# Nanobody swaps against a sensor histidine kinase

The target is a two-component sensor histidine kinase from Pseudonocardiaceae, or possibly one domain of it: MRRNKTVSAVTGDAGPDGARLLRELHDAIGPALTGMAFGLRAARNLVGRDAESAARLLAQLEDELHGAICDLRRLTDGGTPNVLDQVGLVEAIRRHALALSGHVSGSGTPLSIDVQARGNMTVLTLPVQVATYRVVCEALSNMARHSRARTCVVLIRTDDERDGELNVEVVDDGIGVPWRDADPWCGVGLRSMRTRVTELGGQWSIEPGVPVGTRVLATFPLGTG

The starting binder is a 124-residue nanobody: EVQLVESGGGVVQPGGSLRLSCAASGFTVNDNAMYWYRQAAGIERELIASITVGGETNYVDSVKGRFTISRDNSENTMYLQMNSLRAEDTGLYYCTAAVLREDSSGRDRLTYYWGQGTLVTVSS

A model of the two together, with the target as the first chain:
Amino acid sequence: MRRNKTVSAVTGDAGPDGARLLRELHDAIGPALTGMAFGLRAARNLVGRDAESAARLLAQLEDELHGAICDLRRLTDGGTPNVLDQVGLVEAIRRHALALSGHVSGSGTPLSIDVQARGNMTVLTLPVQVATYRVVCEALSNMARHSRARTCVVLIRTDDERDGELNVEVVDDGIGVPWRDADPWCGVGLRSMRTRVTELGGQWSIEPGVPVGTRVLATFPLGTG
Amino acid sequence: EVQLVESGGGVVQPGGSLRLSCAASGFTVNDNAMYWYRQAAGIERELIASITVGGETNYVDSVKGRFTISRDNSENTMYLQMNSLRAEDTGLYYCTAAVLREDSSGRDRLTYYWGQGTLVTVSS
């Protein structure tokens, strides 16, 4: 099969690795989406006849969707997201948060995500920007799946008074559900976030929020080569 | 010290209006995301309105078009204007803010702060 220029442009990669990644994405996500479409039709057919079974099937489909999202993230891990190149770190996070918030709100549960940036973002190296983006997106995804949160604040802050550190917090008002070291479906959850941060000399933690909710905290030293 | 003090609650007839105030100290209302929650008897606390640092507002469907969240930096106060009140609007109303504060380890952390609540009763 001859490689198409459009395929290469979509991934931002040129050559065989980009074409292989796109094929892997298609093969992993296509069947999952088809199965979810069948499941949604089955749940719709049950709504008027057996609402309890419809609700159970919908919950199962939600878990399967989260698993597919984790697979997608795992397969795309290791490159610079195109959105970072196009709009920069803070706007990339805002776009992700807006999309997630709209999806969850459409399910009847309002979700408000506020993304704040303080300090100078132009001092961040590209590896730090990529790590920050992926950690925040993963934290937001896990919050949406597990926390029953209604509000979330993402703060990205450079602090010259603290030896040139980048501080990244994701704080929600949810029930503080414990995160697992690895998601059985994904394998990239908590451990992936920790690895991304510590590989760049940073520190990562997940803590109970006060008085409620969850705090994901990542710090990165700036100026370390 | 961060404090949030709600006021303006009371008894009102259906169709009436109230304005709730949330006076803040220890932080600036325009620099922080702020929220209104309500809690009716026997029901979990629910978010009803939010305002971001940039001024973007969001409302739960049951209050859209009737309630308006706002803030006034000169008085360091957030407001909730409630119009066309209904019996189901009865409950305890809380303001909250996510504020950057030093924790016990000496590092600044985002923390949610809550007021004591102000009671709104819509009686038929």

The site lies mostly on the target's strands, where hydrophobic Val153, Leu155, Val171 and Leu217 sit among polar and charged residues such as Asp114, Thr151, Asp173 and Arg215. Numbering is sequential along each chain and follows no antibody scheme.

All structures and outcomes here are computed, and nothing has been measured. Each trial makes one or two swaps in the best design so far, called the reference.

## T52L

What happens when leucine replaces Thr52 in the binder's CDR2?

The swap is predicted to be advantageous and enters the reference. Both side chains rest against target Asp114, and leucine may cover that surface more fully. The contacts alone do not explain the gain, particularly as binder Gly106 loses its backbone hydrogen bond to target Arg162.

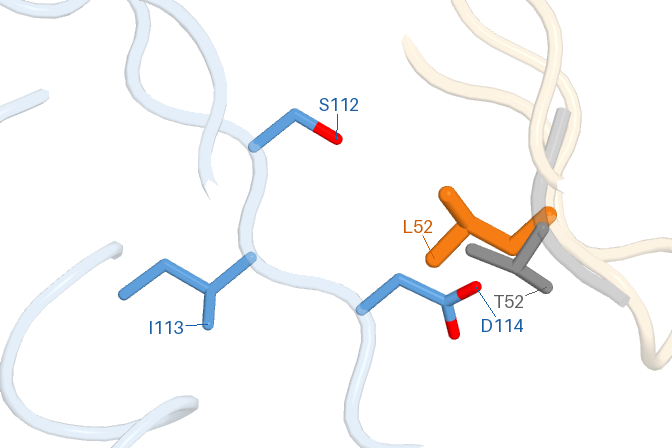
T52L, with the old side chain in gray, the new one in orange and target Ser112, Ile113 and Asp114 in blue. Only one of the repeated predictions is pictured each time, with dashes for its possible hydrogen bonds; the text goes by what most predictions agree on, which may be fewer bonds.

## V53T

How does threonine fare in place of the neighbouring binder residue, Val53?

It is predicted to be advantageous and is kept. Valine simply lies against target Gln116. Threonine, similar in shape but carrying a hydroxyl, hydrogen-bonds to target Asp114 and Gln116, and its backbone also bonds to Asp114. A small polar group appears to suit this polar patch.

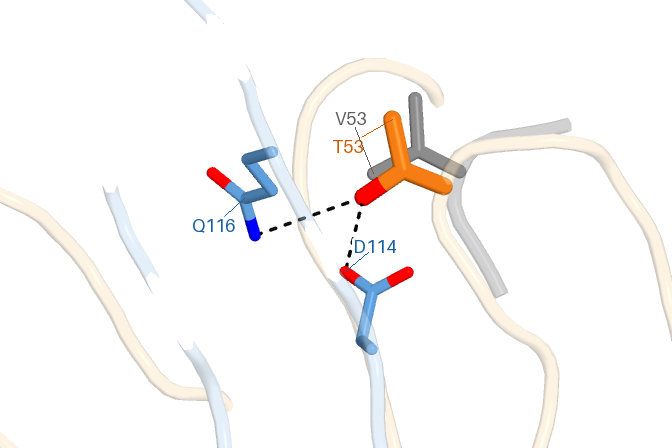
V53T beside target Asp114 and Gln116.

## R109Y and Y112H

What if binder Arg109 becomes tyrosine and Tyr112 becomes histidine, both in CDR3?

The pair is predicted to be severely damaging, so the reference stands. In the reference, Arg109 lies against target Arg215 and Leu217, while Tyr112 hydrogen-bonds to target Thr151 and covers Val171, Asp172 and Asp173. The variant cannot be placed reliably on the target, and this trial alone cannot divide the blame.

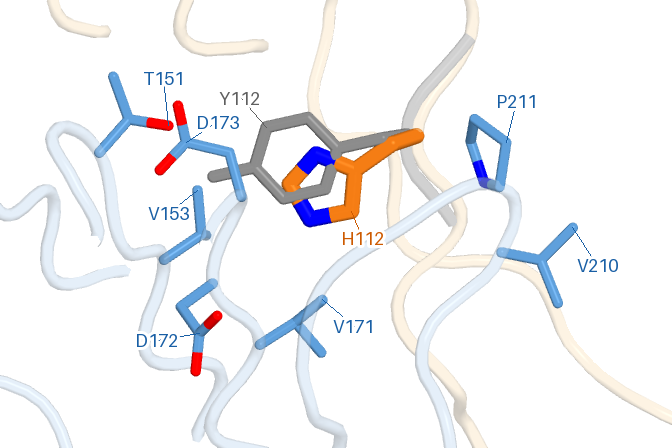
Y112H, laid onto the earlier design's pose, near target Thr151, Val171 and Asp173.

## E56R

Does reversing the charge of binder Glu56, in CDR2, matter?

Arginine is predicted to be tolerated, with essentially no change, and is not carried forward. Glutamate has no lasting contact, and arginine only grazes target Leu98. Binder Thr53 settles against target Asp114 and Gln116 without evident benefit. Position 56 seems too peripheral for its charge to count.

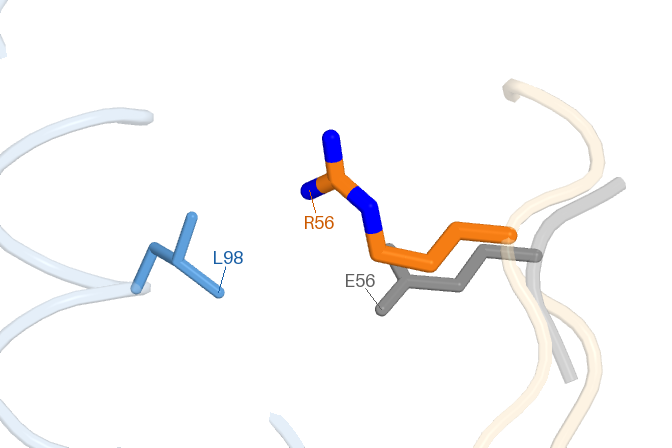
E56R near target Leu98.

## Y112N

What comes of putting asparagine at binder position 112?

This swap is predicted to be severely damaging and is dropped. Tyrosine's hydrogen bonds to the backbone and side chain of target Thr151 disappear, and asparagine merely brushes target Val171, Asp172 and Val210. Binder Leu100 also loses contact with target Arg157. Asparagine probably lacks both the reach and the broad surface of the ring.

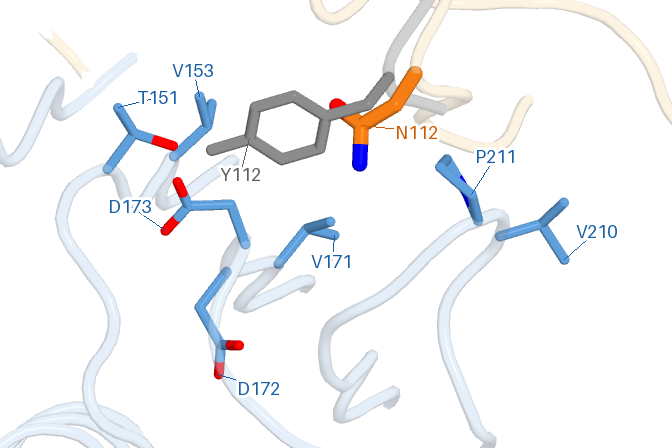
Y112N among target Thr151, Val171, Asp172, Asp173 and Val210.

## T53Q

How does glutamine, a longer polar residue, compare with binder Thr53?

It is predicted to be damaging, and threonine stays. The backbone hydrogen bond to target Asp114 survives, but the side-chain bonds to Asp114 and Gln116 give way to simple contact with Gln116. Polarity alone seems insufficient: the bonding group likely needs to sit close to the backbone.

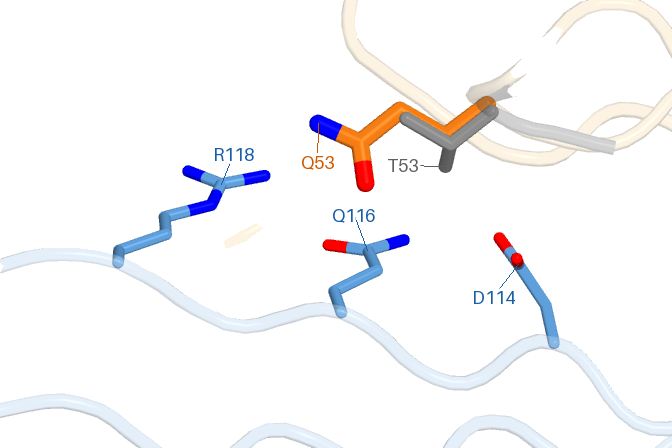
T53Q with target Asp114, Gln116 and Arg118.

## R109Y

What does tyrosine at binder position 109 do by itself?

Alone, it is predicted to be severely damaging and is discarded. Arginine lies along target Arg215 and Leu217, whereas the tyrosine variant has no dependable placement. A rigid ring may fit poorly where a flexible chain lay. This swap could account for the earlier paired result, leaving the effect of Y112H unknown.

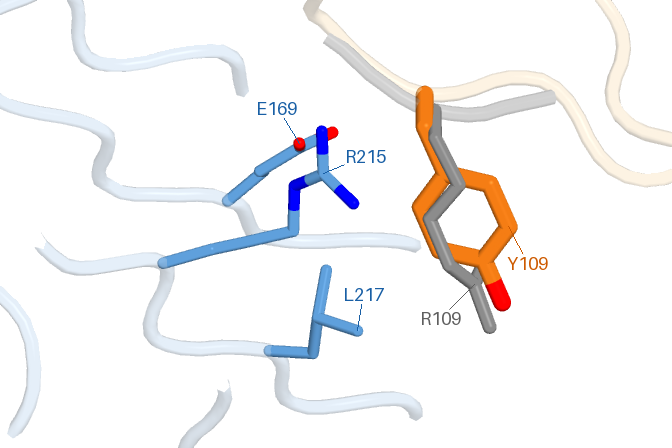
R109Y near target Glu169, Arg215 and Leu217.

## R109K

And if binder Arg109 becomes lysine, which is also positive?

Lysine too is predicted to be severely damaging, so arginine remains. Lysine gains a salt bridge to target Glu207, and binder Arg107 gains a hydrogen bond to target Asn167. However, lysine loses target Leu217 while sitting against the like-charged Arg215, and binder Leu110 loses its backbone hydrogen bond to that arginine. The length and flat tip of Arg109 may matter more than its charge.

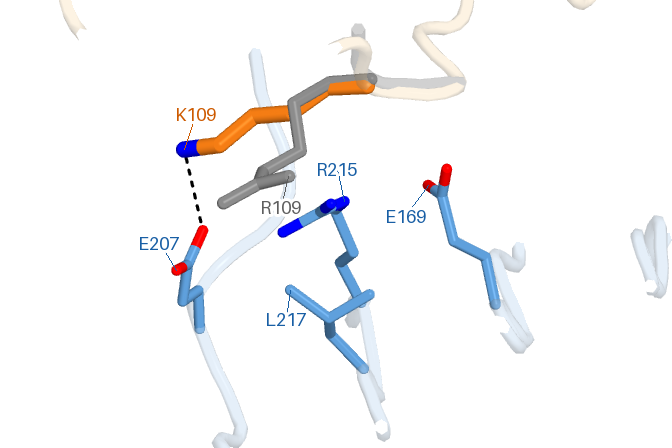
R109K with target Glu169, Glu207, Arg215 and Leu217.

## L100W

What follows from enlarging binder Leu100, in CDR3, to tryptophan?

The larger residue is predicted to be damaging and is not kept. It retains leucine's contacts with target Leu155 and Arg157 and adds Glu169, while binder Thr53 gains packing against target Gln116. These contacts do not explain the setback, but they show that touching more of the target need not help.

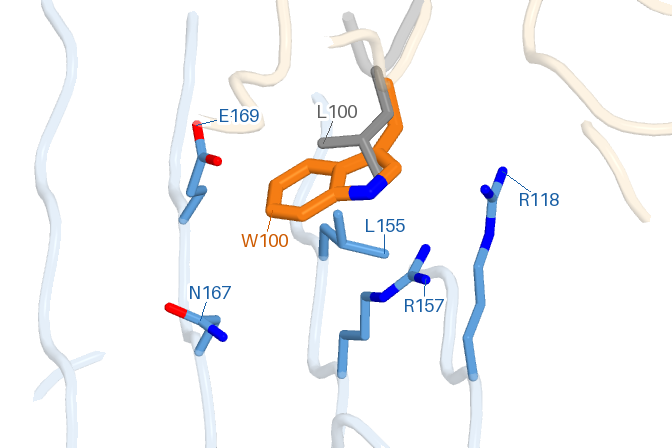
L100W near target Leu155, Arg157 and Glu169.

## L52Y

How does the design respond to tyrosine in place of binder Leu52?

The swap is predicted to be severely damaging, and leucine stays. Leucine rests on target Asp114, but with tyrosine the binder's placement becomes uncertain. Since leucine outperforms both threonine and tyrosine, a medium-sized aliphatic side chain may fit best.

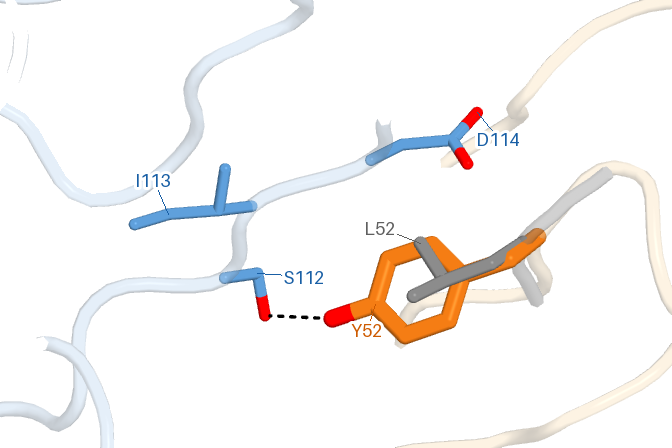
L52Y beside target Ser112, Ile113 and Asp114.

## S50R

What if arginine takes over from binder Ser50 in CDR2?

Arginine is predicted to be severely damaging, leaving the reference unchanged. Serine hydrogen-bonds to target Ser112, while the variant yields no trustworthy arrangement to inspect. A long, charged side chain may be hard to accommodate here.

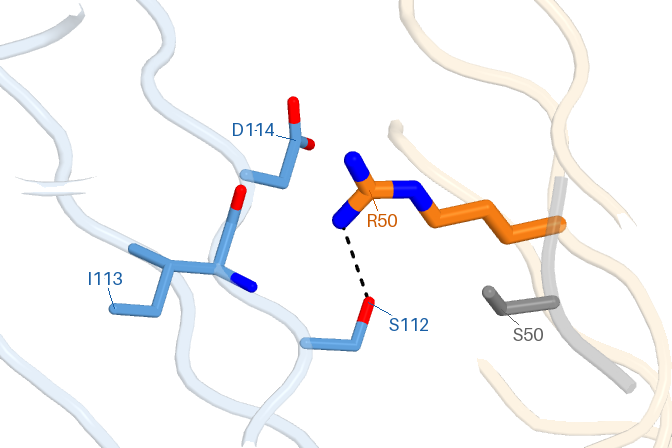
S50R near target Ser112, Ile113 and Asp114.

## A33P and R107K

What is the joint effect of proline for binder Ala33 in CDR1 and lysine for Arg107 in CDR3?

Together they are predicted to be advantageous, and both join the reference. Proline keeps alanine's contact with target Asp114 and adds Val153. Lysine gives up arginine's salt bridge to target Glu165 and finds no steady partner. Proline might improve packing or stiffen its loop, but neither swap is tested alone, so neither can take the credit.

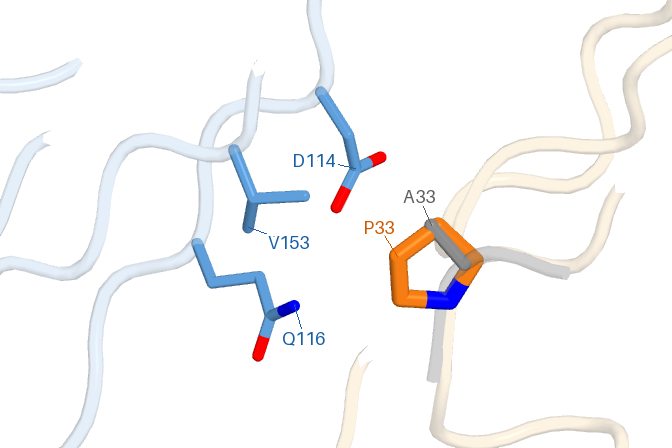
A33P with target Asp114, Gln116 and Val153.

## A98V

How does valine do in place of binder Ala98 in CDR3?

It is predicted to be advantageous and is carried forward. Both residues touch target Val153, and valine plausibly fills this hydrophobic spot better. Binder Tyr112 also gains a hydrogen bond to the backbone of target Asp173, although binder Pro33 no longer meets target Val153.

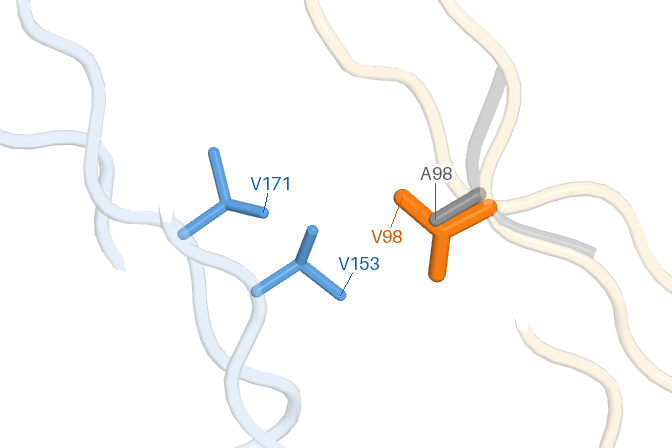
A98V beside target Val153 and Val171.

## S50H

What does histidine do at binder position 50?

Histidine is predicted to be tolerated, about level with the reference, so serine stays. It preserves the hydrogen bond to target Ser112 and also leans on that residue, while binder Tyr37 stops packing against target Asp173. The position evidently accepts some extra bulk, perhaps provided the hydrogen bond survives.

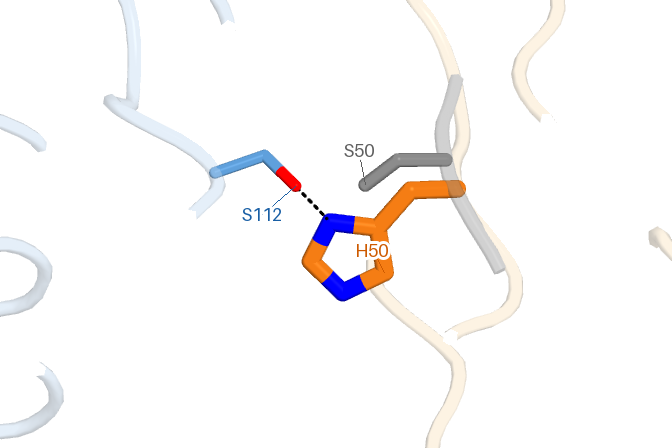
S50H next to target Ser112.

## Y112I

How does isoleucine compare with binder Tyr112?

This swap is predicted to be damaging, and tyrosine is retained. Isoleucine still touches target Val171 and Asp173 and keeps the backbone hydrogen bond with Val210, but loses the hydrogen bonds to Thr151 and Asp173 and the contact with Asp172. Elsewhere, binder Thr111 leaves target Val210, and binder Leu100 meets target Arg157. Taken with asparagine, this suggests the position needs both packing surface and a far-reaching hydroxyl.

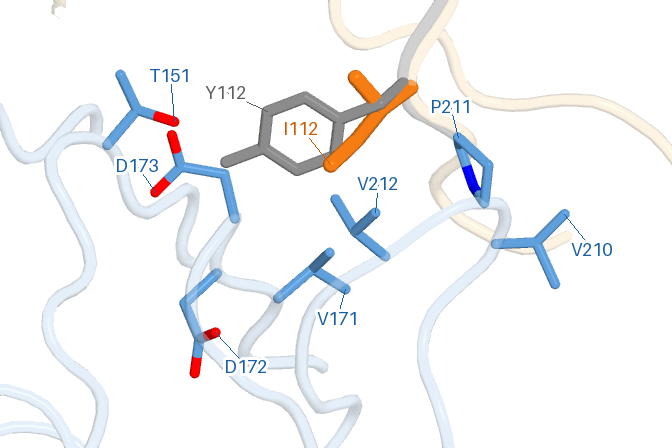
Y112I among target Thr151, Val171, Asp172, Asp173 and Val210.

## The design with A33P, T52L, V53T, A98V and R107K

The best design overall is predicted to be far better than the start, with a confidently modelled interface: EVQLVESGGGVVQPGGSLRLSCAASGFTVNDNPMYWYRQAAGIERELIASILTGGETNYVDSVKGRFTISRDNSENTMYLQMNSLRAEDTGLYYCTAVVLREDSSGKDRLTYYWGQGTLVTVSS

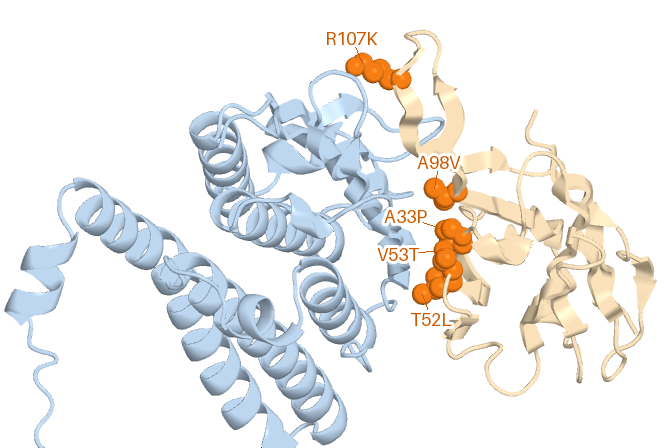
The final complex, with the target in pale blue, the binder in pale orange and side chains that differ from the start as orange spheres.

## What does this target want from a binder?

The predictions favor a CDR3 that covers the hydrophobic strand surface with aliphatic residues: valine at 98 on target Val153, and leucine at 100 on target Leu155. They favor tyrosine at 112, bonding to target Thr151 and Asp173, and arginine at 109 against target Arg215 and Leu217, despite nearby positive charges. Binder Leu110, Tyr35, Tyr37, Leu47 and Trp114 also form part of the modelled interface, though no trial tests them.

Around target Asp114, the preferred binder residues are leucine at 52 and threonine at 53, with serine or histidine at 50 bonding to target Ser112. Binder Pro33 and Lys107 are supported only as a pair, and position 56 accepts either charge tried.

The predictions weigh most heavily against arginine at 50, tyrosine at 52, tyrosine or lysine at 109 and asparagine at 112. They also disfavor glutamine at 53, tryptophan at 100 and isoleucine at 112. Overall, they favor side chains of fitting shape with well-placed hydrogen bonds over added bulk or a merely conserved charge.